The surface that this nanobody covers on its target, a phosphoribulokinase/uridine kinase domain-containing protein, is a patch of helices and loops where tryptophans and aliphatic side chains lie among charged groups. All structures here are computed, and every effect on binding is a prediction drawn from them, not a measurement.

Target sequence: MSQVHRSVSTWQQPTPPAGSSARTALLAQVADRVLALGGHRLRIAVDGFTASGKTSFGHELAERIAAAGRPVLRASLDDFKKPWKDRHRYDRESGAGYYRNAFDYRAVTELLLEPAGPRGSGECVLCGIDPLTQIDHSAVITAAAPDAVLVVDGVFAFRPEINEHWDLRIWLEVDAELSVRRGAERDQDWAGSAAESIHRDRYLVAERVYLAEVDPRGLAEIVIDNSVFDQPRLLA

Starting nanobody: QVQLVESGGGLVQPGRSLRLSCAASGYNLGKMITAWYRQAPGKQRELVASISVVGRTDYADSVKGRFTISRDNGKNTVYLQMNSLKPEDTAVYYCNVEELPYWGQGTQVTVSS

Modelled complex:
């Protein structure tokens, strides 16, 4: 039985409960498109606004691909941010600063994407720096079988620094106001009354810079309206 | 709105102790990485100590063994116990939390004969 090899990161959302028949059918359709790309190693990106459901969708997709008999590696770009101890050296607090400076794309490339690629070693790191503990896990190696599929969720996944590595790009579409509301609700636990302003004034601003510079929706092979969890719609 | 309020600084003689407090409103310090930084005149702000969500602590080499960071979740407060203070510890001390772009006004610590 193939399994999903998960990151050691403690920053992991659980796999969501089984969704509607409509959601299940859409996930099967997307998994079929991934598998149709071939039996070699594949690298799949799930991008979208903060709180668009990227992590849940990534987990659900990984489980379906594994059920089809392909080994899966599961990672998040959130586990490849620069160390928190260094944040004072860069503007990471503004929206534009978050977009430009928060992530370590050299680490993503060298530790995850190149090793998981068709010519890669197969020796993949699934978590660089754990965002919650700040423990460096770059020495923890997960082997990618020759037919392994890597599923990565994260914001800004189609940035030029890493965009060339993806075999399939999935964009989860929700509008900006829904993103802010969902994000604020999700983040009440740690951000309290600041949750909405962080989402509106930092994360959404970062996303707008991303949209303007990259046009990620235009780069995606698959676009999914994920505004209603149990009624996702394939838009492209 | 979110506030971080540092307190507990002062003027002390070398070898003495101070306890700094970082009280937060508008968010939960127990769910975030919190750290103490300091900035001496003419120098860059430097990390002093941090405490993770799971209680893992890290310290700058210059303060290790003398300073202790701790958290009281019931009071939503993070502390820095500073023992065996040296003149080199003179700085404005700030607390800060992961992912929030807020710096408080800081609290001055002066270690002088």
């Amino acid at each position: 039985m193939s399994q999903v090899h998960r990151s050691v990161s403690t920053w992991q959302q659980p796999t969501p409960p089984a969704g509607s028949s409509a959601r299940t059918a859409l996930l099967a359709q997307v998994a079929d498109r991934v598998l149709a790309l071939g039996g070699h190693r594949l690298r799949i990106a799930v991008d979208g606004f903060t709180a668009s459901g990227k992590t849940s969708f990534g987990h659900e997709l990984a489980e379906r691909i594994a059920a089809a008999g392909r080994p899966v590696l599961r990672a998040s770009l959130d586990d490849f941010k620069k160390p928190w101890k260094d944040r004072h050296r860069y503007d990471r607090e503004s929206g534009a600063g978050y977009y430009r400076n928060a992530f370590d794309y050299r680490a993503v490339t060298e530790l995850l994407l190149e090793p998981a690629g068709p010519r890669g070693s197969g020796e993949c790191v699934l978590c660089g720096i754990d965002p919650l503990t700040q423990i460096d896990h770059s020495a923890v190696i997960t082997a990618a079988a020759p037919d392994a599929v890597l599923v990565v969720d994260g914001v800004f996944a189609f940035r030029p620094e890493i965009n060339e590595h993806w075999d399939l790009r999935i964009w989860l579409e929700v509008d900006a106001e829904l993103s802010v509301r969902r994000g604020a609700e999700r983040d009440q636990d740690w951000a309290g009354s600041a949750a909405e302003s962080i989402h509106r004034d930092r994360y959404l601003v970062a996303e707008r810079v991303y949209l303007a510079e990259v046009d990620p929706r235009g780069l995606a092979e698959i676009v999914i309206d994920n505004s209603v969890f149990d009624q996702p719609r394939l838009l492209a | 709105q979110v506030q971080l309020v540092e307190s507990g600084g002062g003027l002390v003689q070398p070898g003495r102790s101070l306890r700094l407090s970082c009280a937060a409103s508008g968010y939960n310090l127990g769910k975030m990485i919190t750290a103490w930084y300091r900035q001496a005149p003419g120098k860059q702000r430097e990390l002093v100590a941090s405490i993770s969500v799971v209680g893992r602590t890290d310290y700058a080499d210059s303060v290790k063994g003398r300073f202790t960071i701790s958290r009281d979740n019931g009071k939503n407060t993070v502390y820095l116990q500073m023992n065996s203070l040296k003149p080199e510890d003179t700085a404005v001390y700030y607390c800060n939390v992961e992912e929030l772009p807020y710096w408080g006004q800081g609290t001055q610590v002066t270690v002088s004969s």

Residues are numbered sequentially along each chain, not by an antibody scheme. At the outset, the binder's CDR1 loop lies against target Trp84 and the loop around Trp190, CDR2 meets target Thr133 and Ile135, and CDR3 reaches target Ile198 and Arg202. Each variant is made from the best design so far, the baseline, and compared with it.

Once N28K, R56L and L100F are introduced, the nanobody is predicted to bind about as before. Binder position 28 gives up only a faint contact, and Leu56 rests on target Ile135 as the arginine did. In CDR3, Phe100 lies on target Ala194 and leaves Ile198 to binder Pro101, while framework Val2 and Tyr37 lose their packing. The exchange seems roughly even, and the baseline stays.

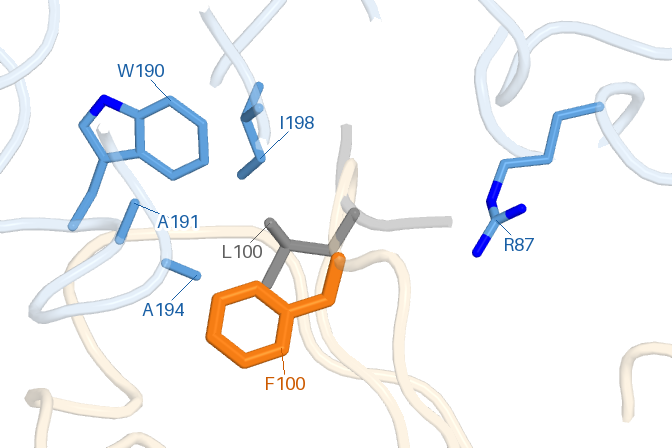
L100F is shown near target Trp190, Ala194 and Ile198, with the old side chain gray, the new one orange and target residues blue. The close-ups each come from a single predicted structure, whose polar contacts are dashed; the text follows the consensus of the predictions, so the two can differ.

Engineered into the baseline, A35M and V97I loosen predicted binding. Binder Ala35 sits against target Trp84, which Val97 also grazes. Both swaps add bulk, so crowding at the tryptophan is plausible, but the variant cannot be placed reliably on the target and is set aside.

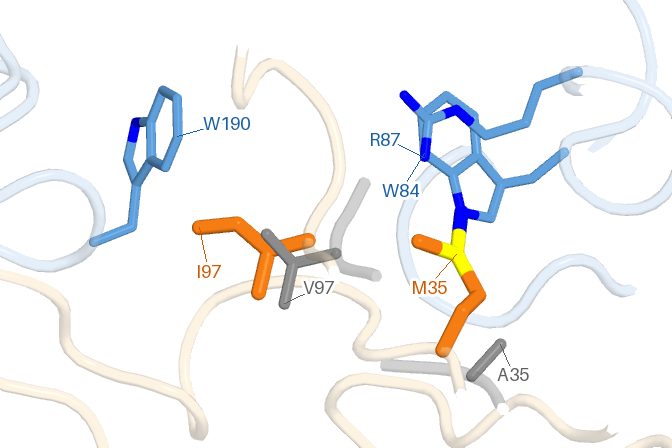
A35M and V97I are shown with target Trp84, Arg87 and Trp190.

Here is what M32G and L100D do to this binder: they lower its computed affinity. Binder Met32 ordinarily leans on target Trp190, and Leu100 on target Ile198. Glycine removes a side chain and aspartate brings charge to a greasy spot, so either might cost hydrophobic contact. The new arrangement is uncertain, and neither swap is kept.

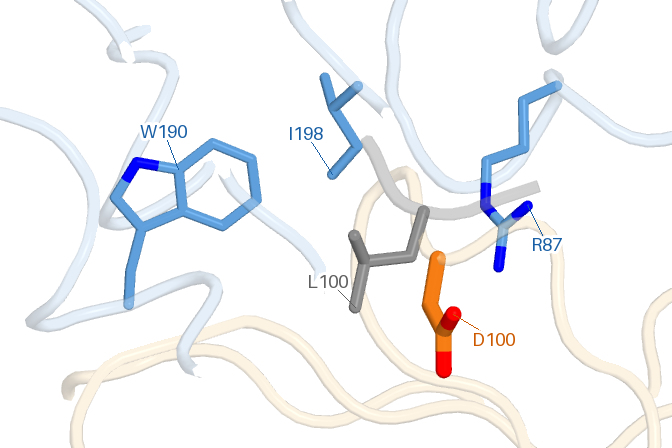
L100D is shown with target Arg87, Trp190 and Ile198.

The modelled interaction of the Y27R and S52F variant loses strength against the baseline. Binder Tyr27 in CDR1 had covered target Ala191, and Ser52 in CDR2 had fitted against target Thr133. A phenyl ring may be too large for the serine's place, but without a dependable structure the loss cannot be assigned to either swap.

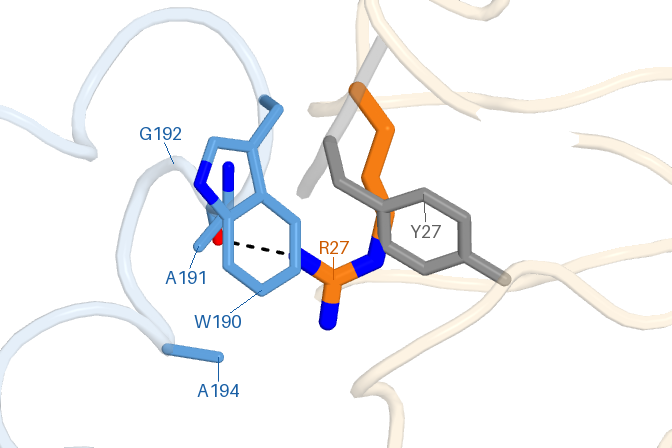
Y27R is shown beside target Trp190, Ala191, Gly192 and Ala194.

Here is the call for G30N, T34M and P101F: predicted binding is down. Binder Gly30 has no stable contact, while Thr34 and Pro101 only brush target Trp84 and Glu93, respectively. These contacts explain little, and the variant's placement is unresolved. Replacing glycine or proline may alter the shape of a loop.

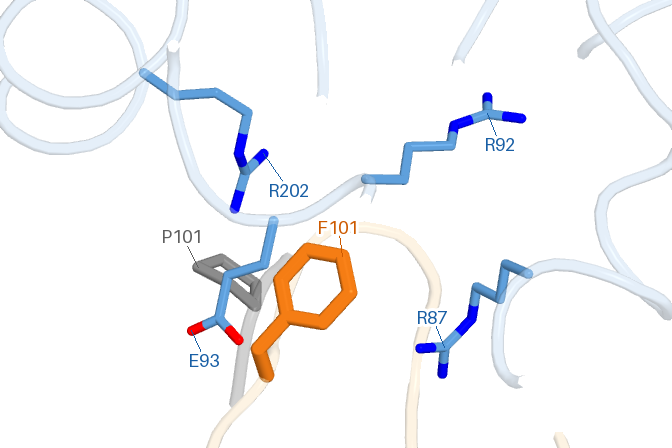
P101F is shown with target Arg87, Arg92, Glu93 and Arg202.

With G26T, Y27D and L100F in place, the binder is expected to hold the target much as before. In the baseline, Gly26 makes a backbone hydrogen bond with target Ser193, while Tyr27 and Leu100 supply packing. What replaces these contacts is unknown, because the variant has no trustworthy bound structure. The tie deserves caution, and the baseline stands.

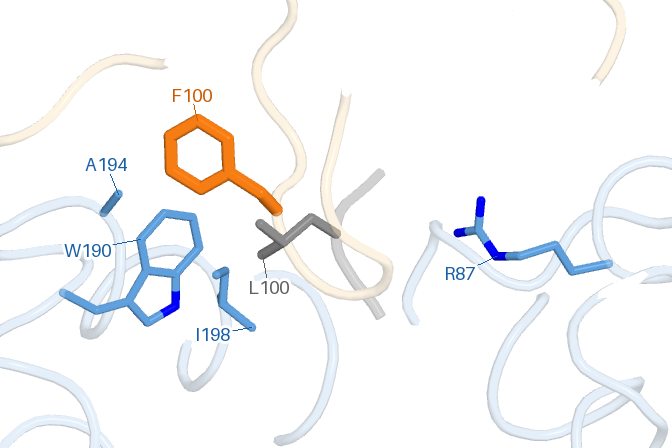
L100F is shown among target Arg87, Trp190, Ala194 and Ile198.

Built into the baseline, G26N and Y27F roughly preserve predicted binding. Binder Asn26 loses the hydrogen bond to target Ser193 and merely skims that loop, while Phe27 keeps target Ala191 and adds Trp190. The added packing may offset the lost bond. Neither swap is carried forward.

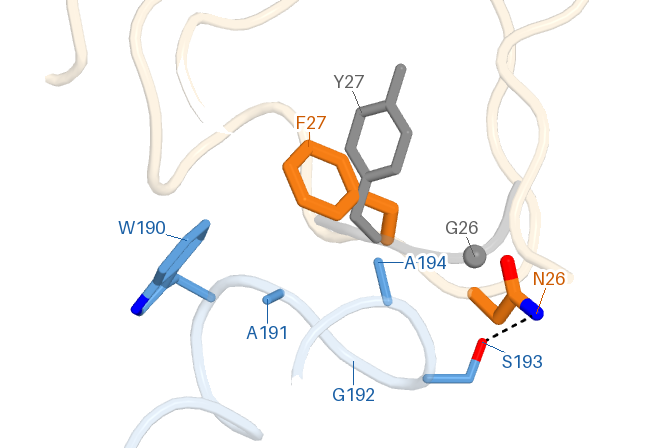
G26N and Y27F are shown along the target stretch from Trp190 to Ala194.

The effect of Y27E and V53A is to lower the expected affinity. Glutamate replaces the binder ring that lay on target Ala191, and alanine shortens a CDR2 residue that lightly touched target Leu132. No reliable arrangement emerges. Since aspartate at position 27 appeared in a tied variant, negative charge alone is a doubtful explanation.

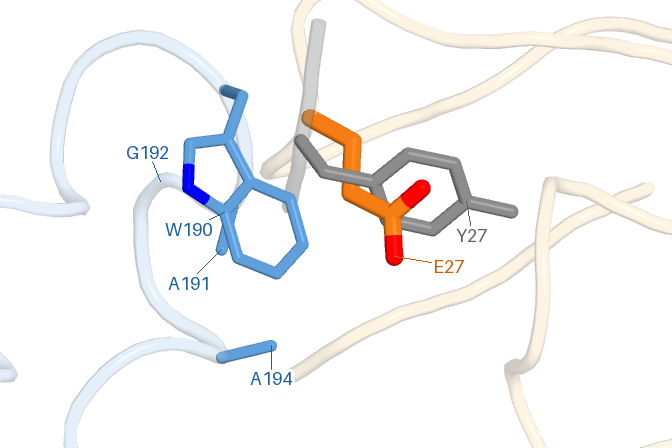
Y27E, laid onto the earlier design's pose, is shown with target Trp190, Ala191 and Ala194.

The computed interaction of the Y27R and P101T variant is weaker than the baseline's. The swaps replace the binder tyrosine on target Ala191 and the proline grazing target Glu93, and the new contacts cannot be established. Both arginine at 27 and the loss of Pro101 have accompanied an earlier decline, but neither has been tested alone.

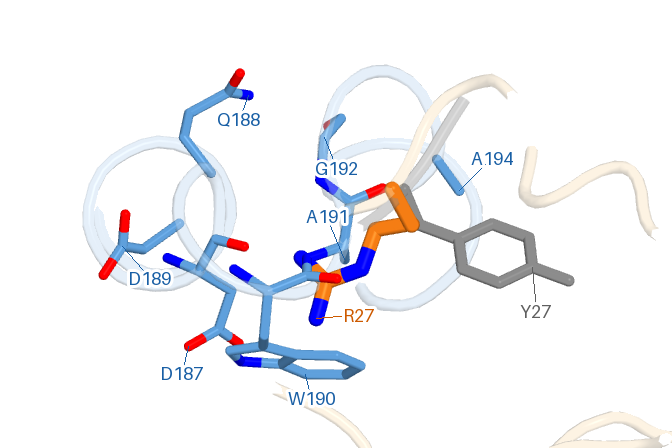
Y27R, superimposed on the earlier design's pose, is shown with target Asp187, Asp189, Trp190 and Ala191.

For Y27V and T34Y, the predicted change in binding is about nil. Binder Val27 leaves target Ala191 and only brushes Trp190, while Tyr34 loses the threonine's faint touch on target Trp84. Binder Val2 and Lys31 also shed packing. The aromatic ring at 27 thus appears dispensable, though the starting design remains the baseline.

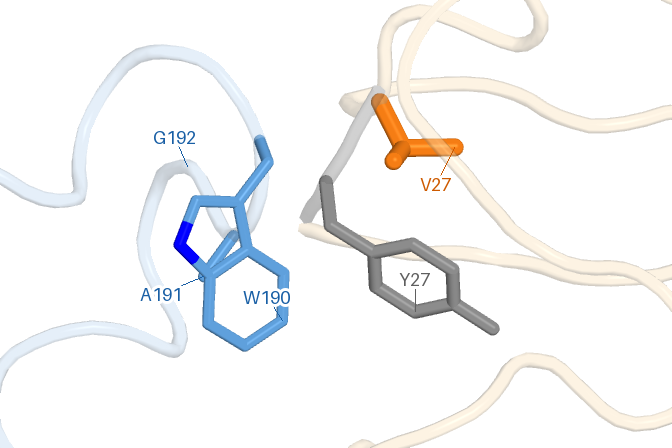
Y27V is shown with target Trp190, Ala191 and Gly192.

Once M32R is introduced, the nanobody is predicted to bind far more tightly. Like the methionine, this CDR1 arginine lies on target Trp190, but it also reaches Leu132. Its long chain and flat, charged tip plausibly suit a tryptophan with acidic neighbors. Elsewhere, framework Tyr37 gains hydrogen bonds to target His88 and Arg92, and framework Leu47 meets target Trp84, suggesting that the whole binder settles differently. Binder Glu99 loses its salt bridge to target Arg202, and binder Val2 and Lys31 lose some packing. This single swap makes the new baseline.

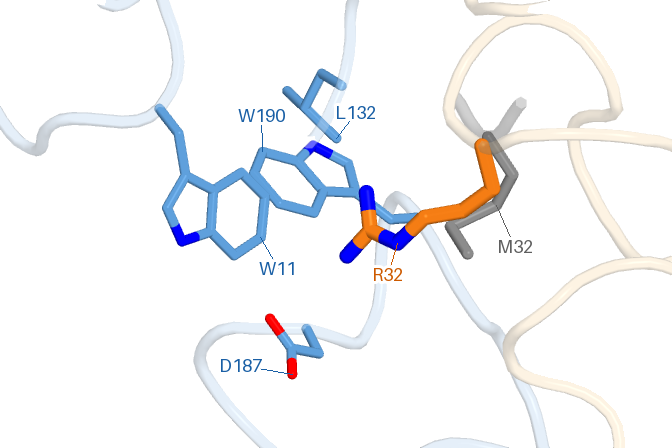
M32R is shown with target Trp11, Leu132, Asp187 and Trp190.

Engineered into that baseline, G55D, R56K and L100F tighten predicted binding. Binder position 55 has no lasting contact before or after. Lys56 packs against target Gln134 and Ile135, whereas the arginine in this baseline touched Gln134 and hydrogen-bonded to its backbone. Binder Phe100 retains the leucine's backbone hydrogen bond to target Arg92 and adds contact with Ala194. Broader packing may explain the gain, but L100F also appeared in tied variants and cannot be singled out. All three swaps are carried forward.

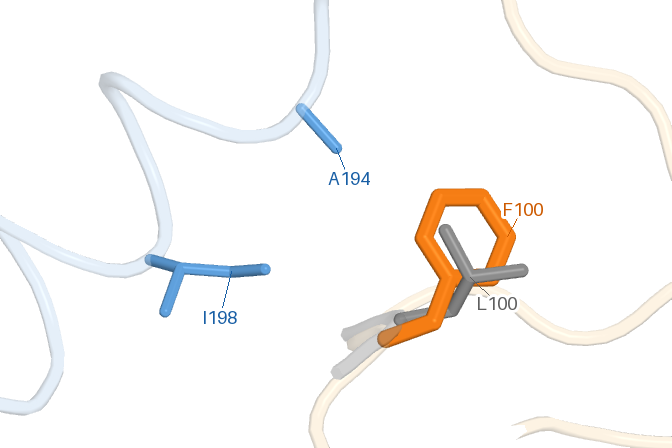
L100F is shown next to target Ala194 and Ile198.

The modelled interaction of the N96E and P101H variant loses a great deal of strength against the baseline. In CDR3, Asn96 had rested on target Arg92, but Glu96 finds no stable partner, and His101 meets target Glu93 where the proline lay on Ile198. Binder Tyr37 loses its hydrogen bonds, and binder Asp58 its salt bridge to target Lys85. Binder Arg32 gains target Trp11 and Glu99 regains its salt bridge, apparently too little to compensate. Both swaps are dropped.

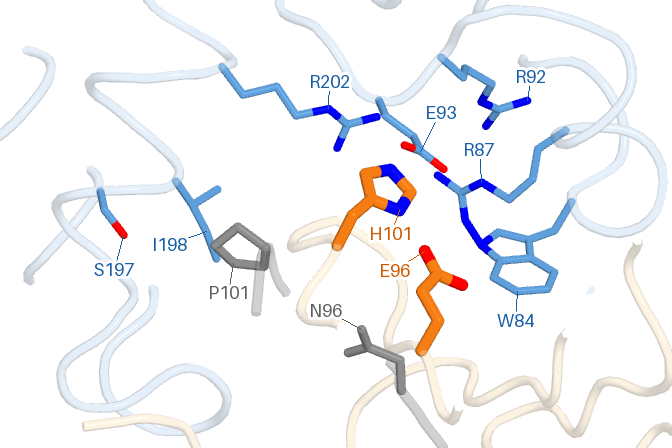
N96E and P101H are shown with target Trp84, Arg92, Glu93 and Ile198.

Here is the call for Y27V and E99I: predicted binding is up. Binder Val27 keeps target Trp190 but releases Ala191. Binder Glu99 had touched Trp190 and made hydrogen bonds with target Arg202 and Tyr203, whereas Ile99 nestles among target Trp84, Asp91, Arg92, Ile198, Arg202 and Tyr203. Aromatic rings and the carbon stems of charged residues can line a nonpolar pocket, which may be why isoleucine fits, although its effect is not isolated. Binder Glu98 and Phe100 gain target Trp190, and Arg32 gains target Trp11, while binder Ala35 leaves Trp84 and Tyr37 loses its hydrogen bonds. Both swaps are kept.

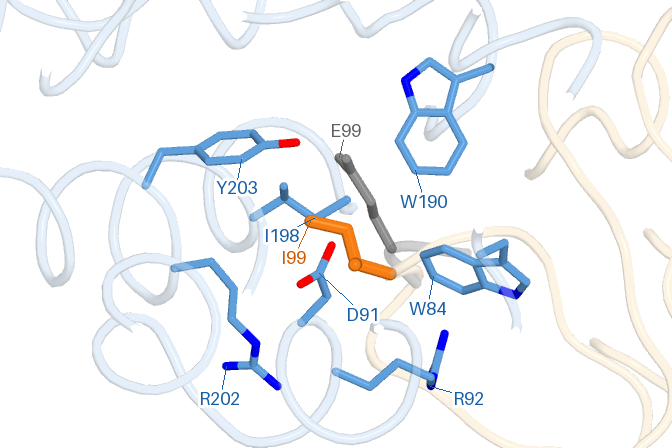
E99I is shown among target Trp84, Asp91, Arg92, Trp190, Ile198, Arg202 and Tyr203.

The best design overall carries Y27V, M32R, G55D, R56K, E99I and L100F. Its interface is modelled with confidence, and it is predicted to bind far better than the starting nanobody.

Final sequence: QVQLVESGGGLVQPGRSLRLSCAASGVNLGKRITAWYRQAPGKQRELVASISVVDKTDYADSVKGRFTISRDNGKNTVYLQMNSLKPEDTAVYYCNVEIFPYWGQGTQVTVSS

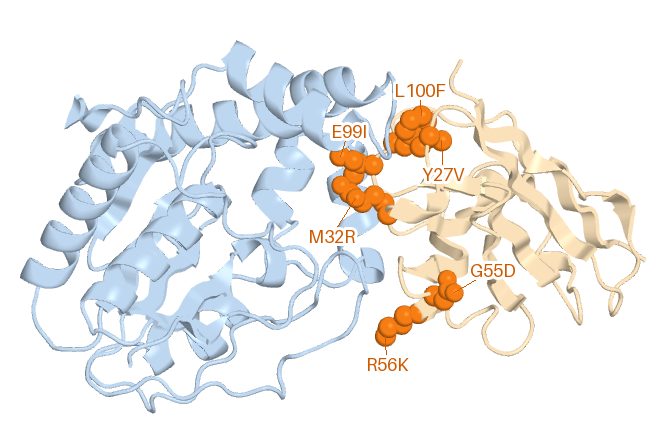
The final complex is shown with the target pale blue, the binder pale orange and the side chains that differ from the start as orange spheres.

The predictions favor a binder that surrounds target Trp190 with CDR1 and CDR3. The clearest preference is for arginine at binder position 32, which in the final design packs against target Trp11, Leu132 and Trp190 and forms a salt bridge with Asp187. On evidence from combined swaps, CDR3 is best served by a hydrophobic run: isoleucine at 99 between target Trp84 and Tyr203, phenylalanine at 100 on target Trp190 and Ala194, and proline at 101 on target Ile198. Polar residues complete the interface, with binder Ser52 and Lys56 bonding to the backbone of target Thr133 and Gln134, and binder Lys31 and Asp58 pairing with target Asp189 and Lys85. Valine suffices at binder position 27.

The swaps to avoid are less certain, since each came with others. The predictions disfavor variants that strip the side chain from binder position 32, put an acid at 96 or 100, replace Pro101, place arginine or glutamate at 27, or add bulk at 35, 52 or 97.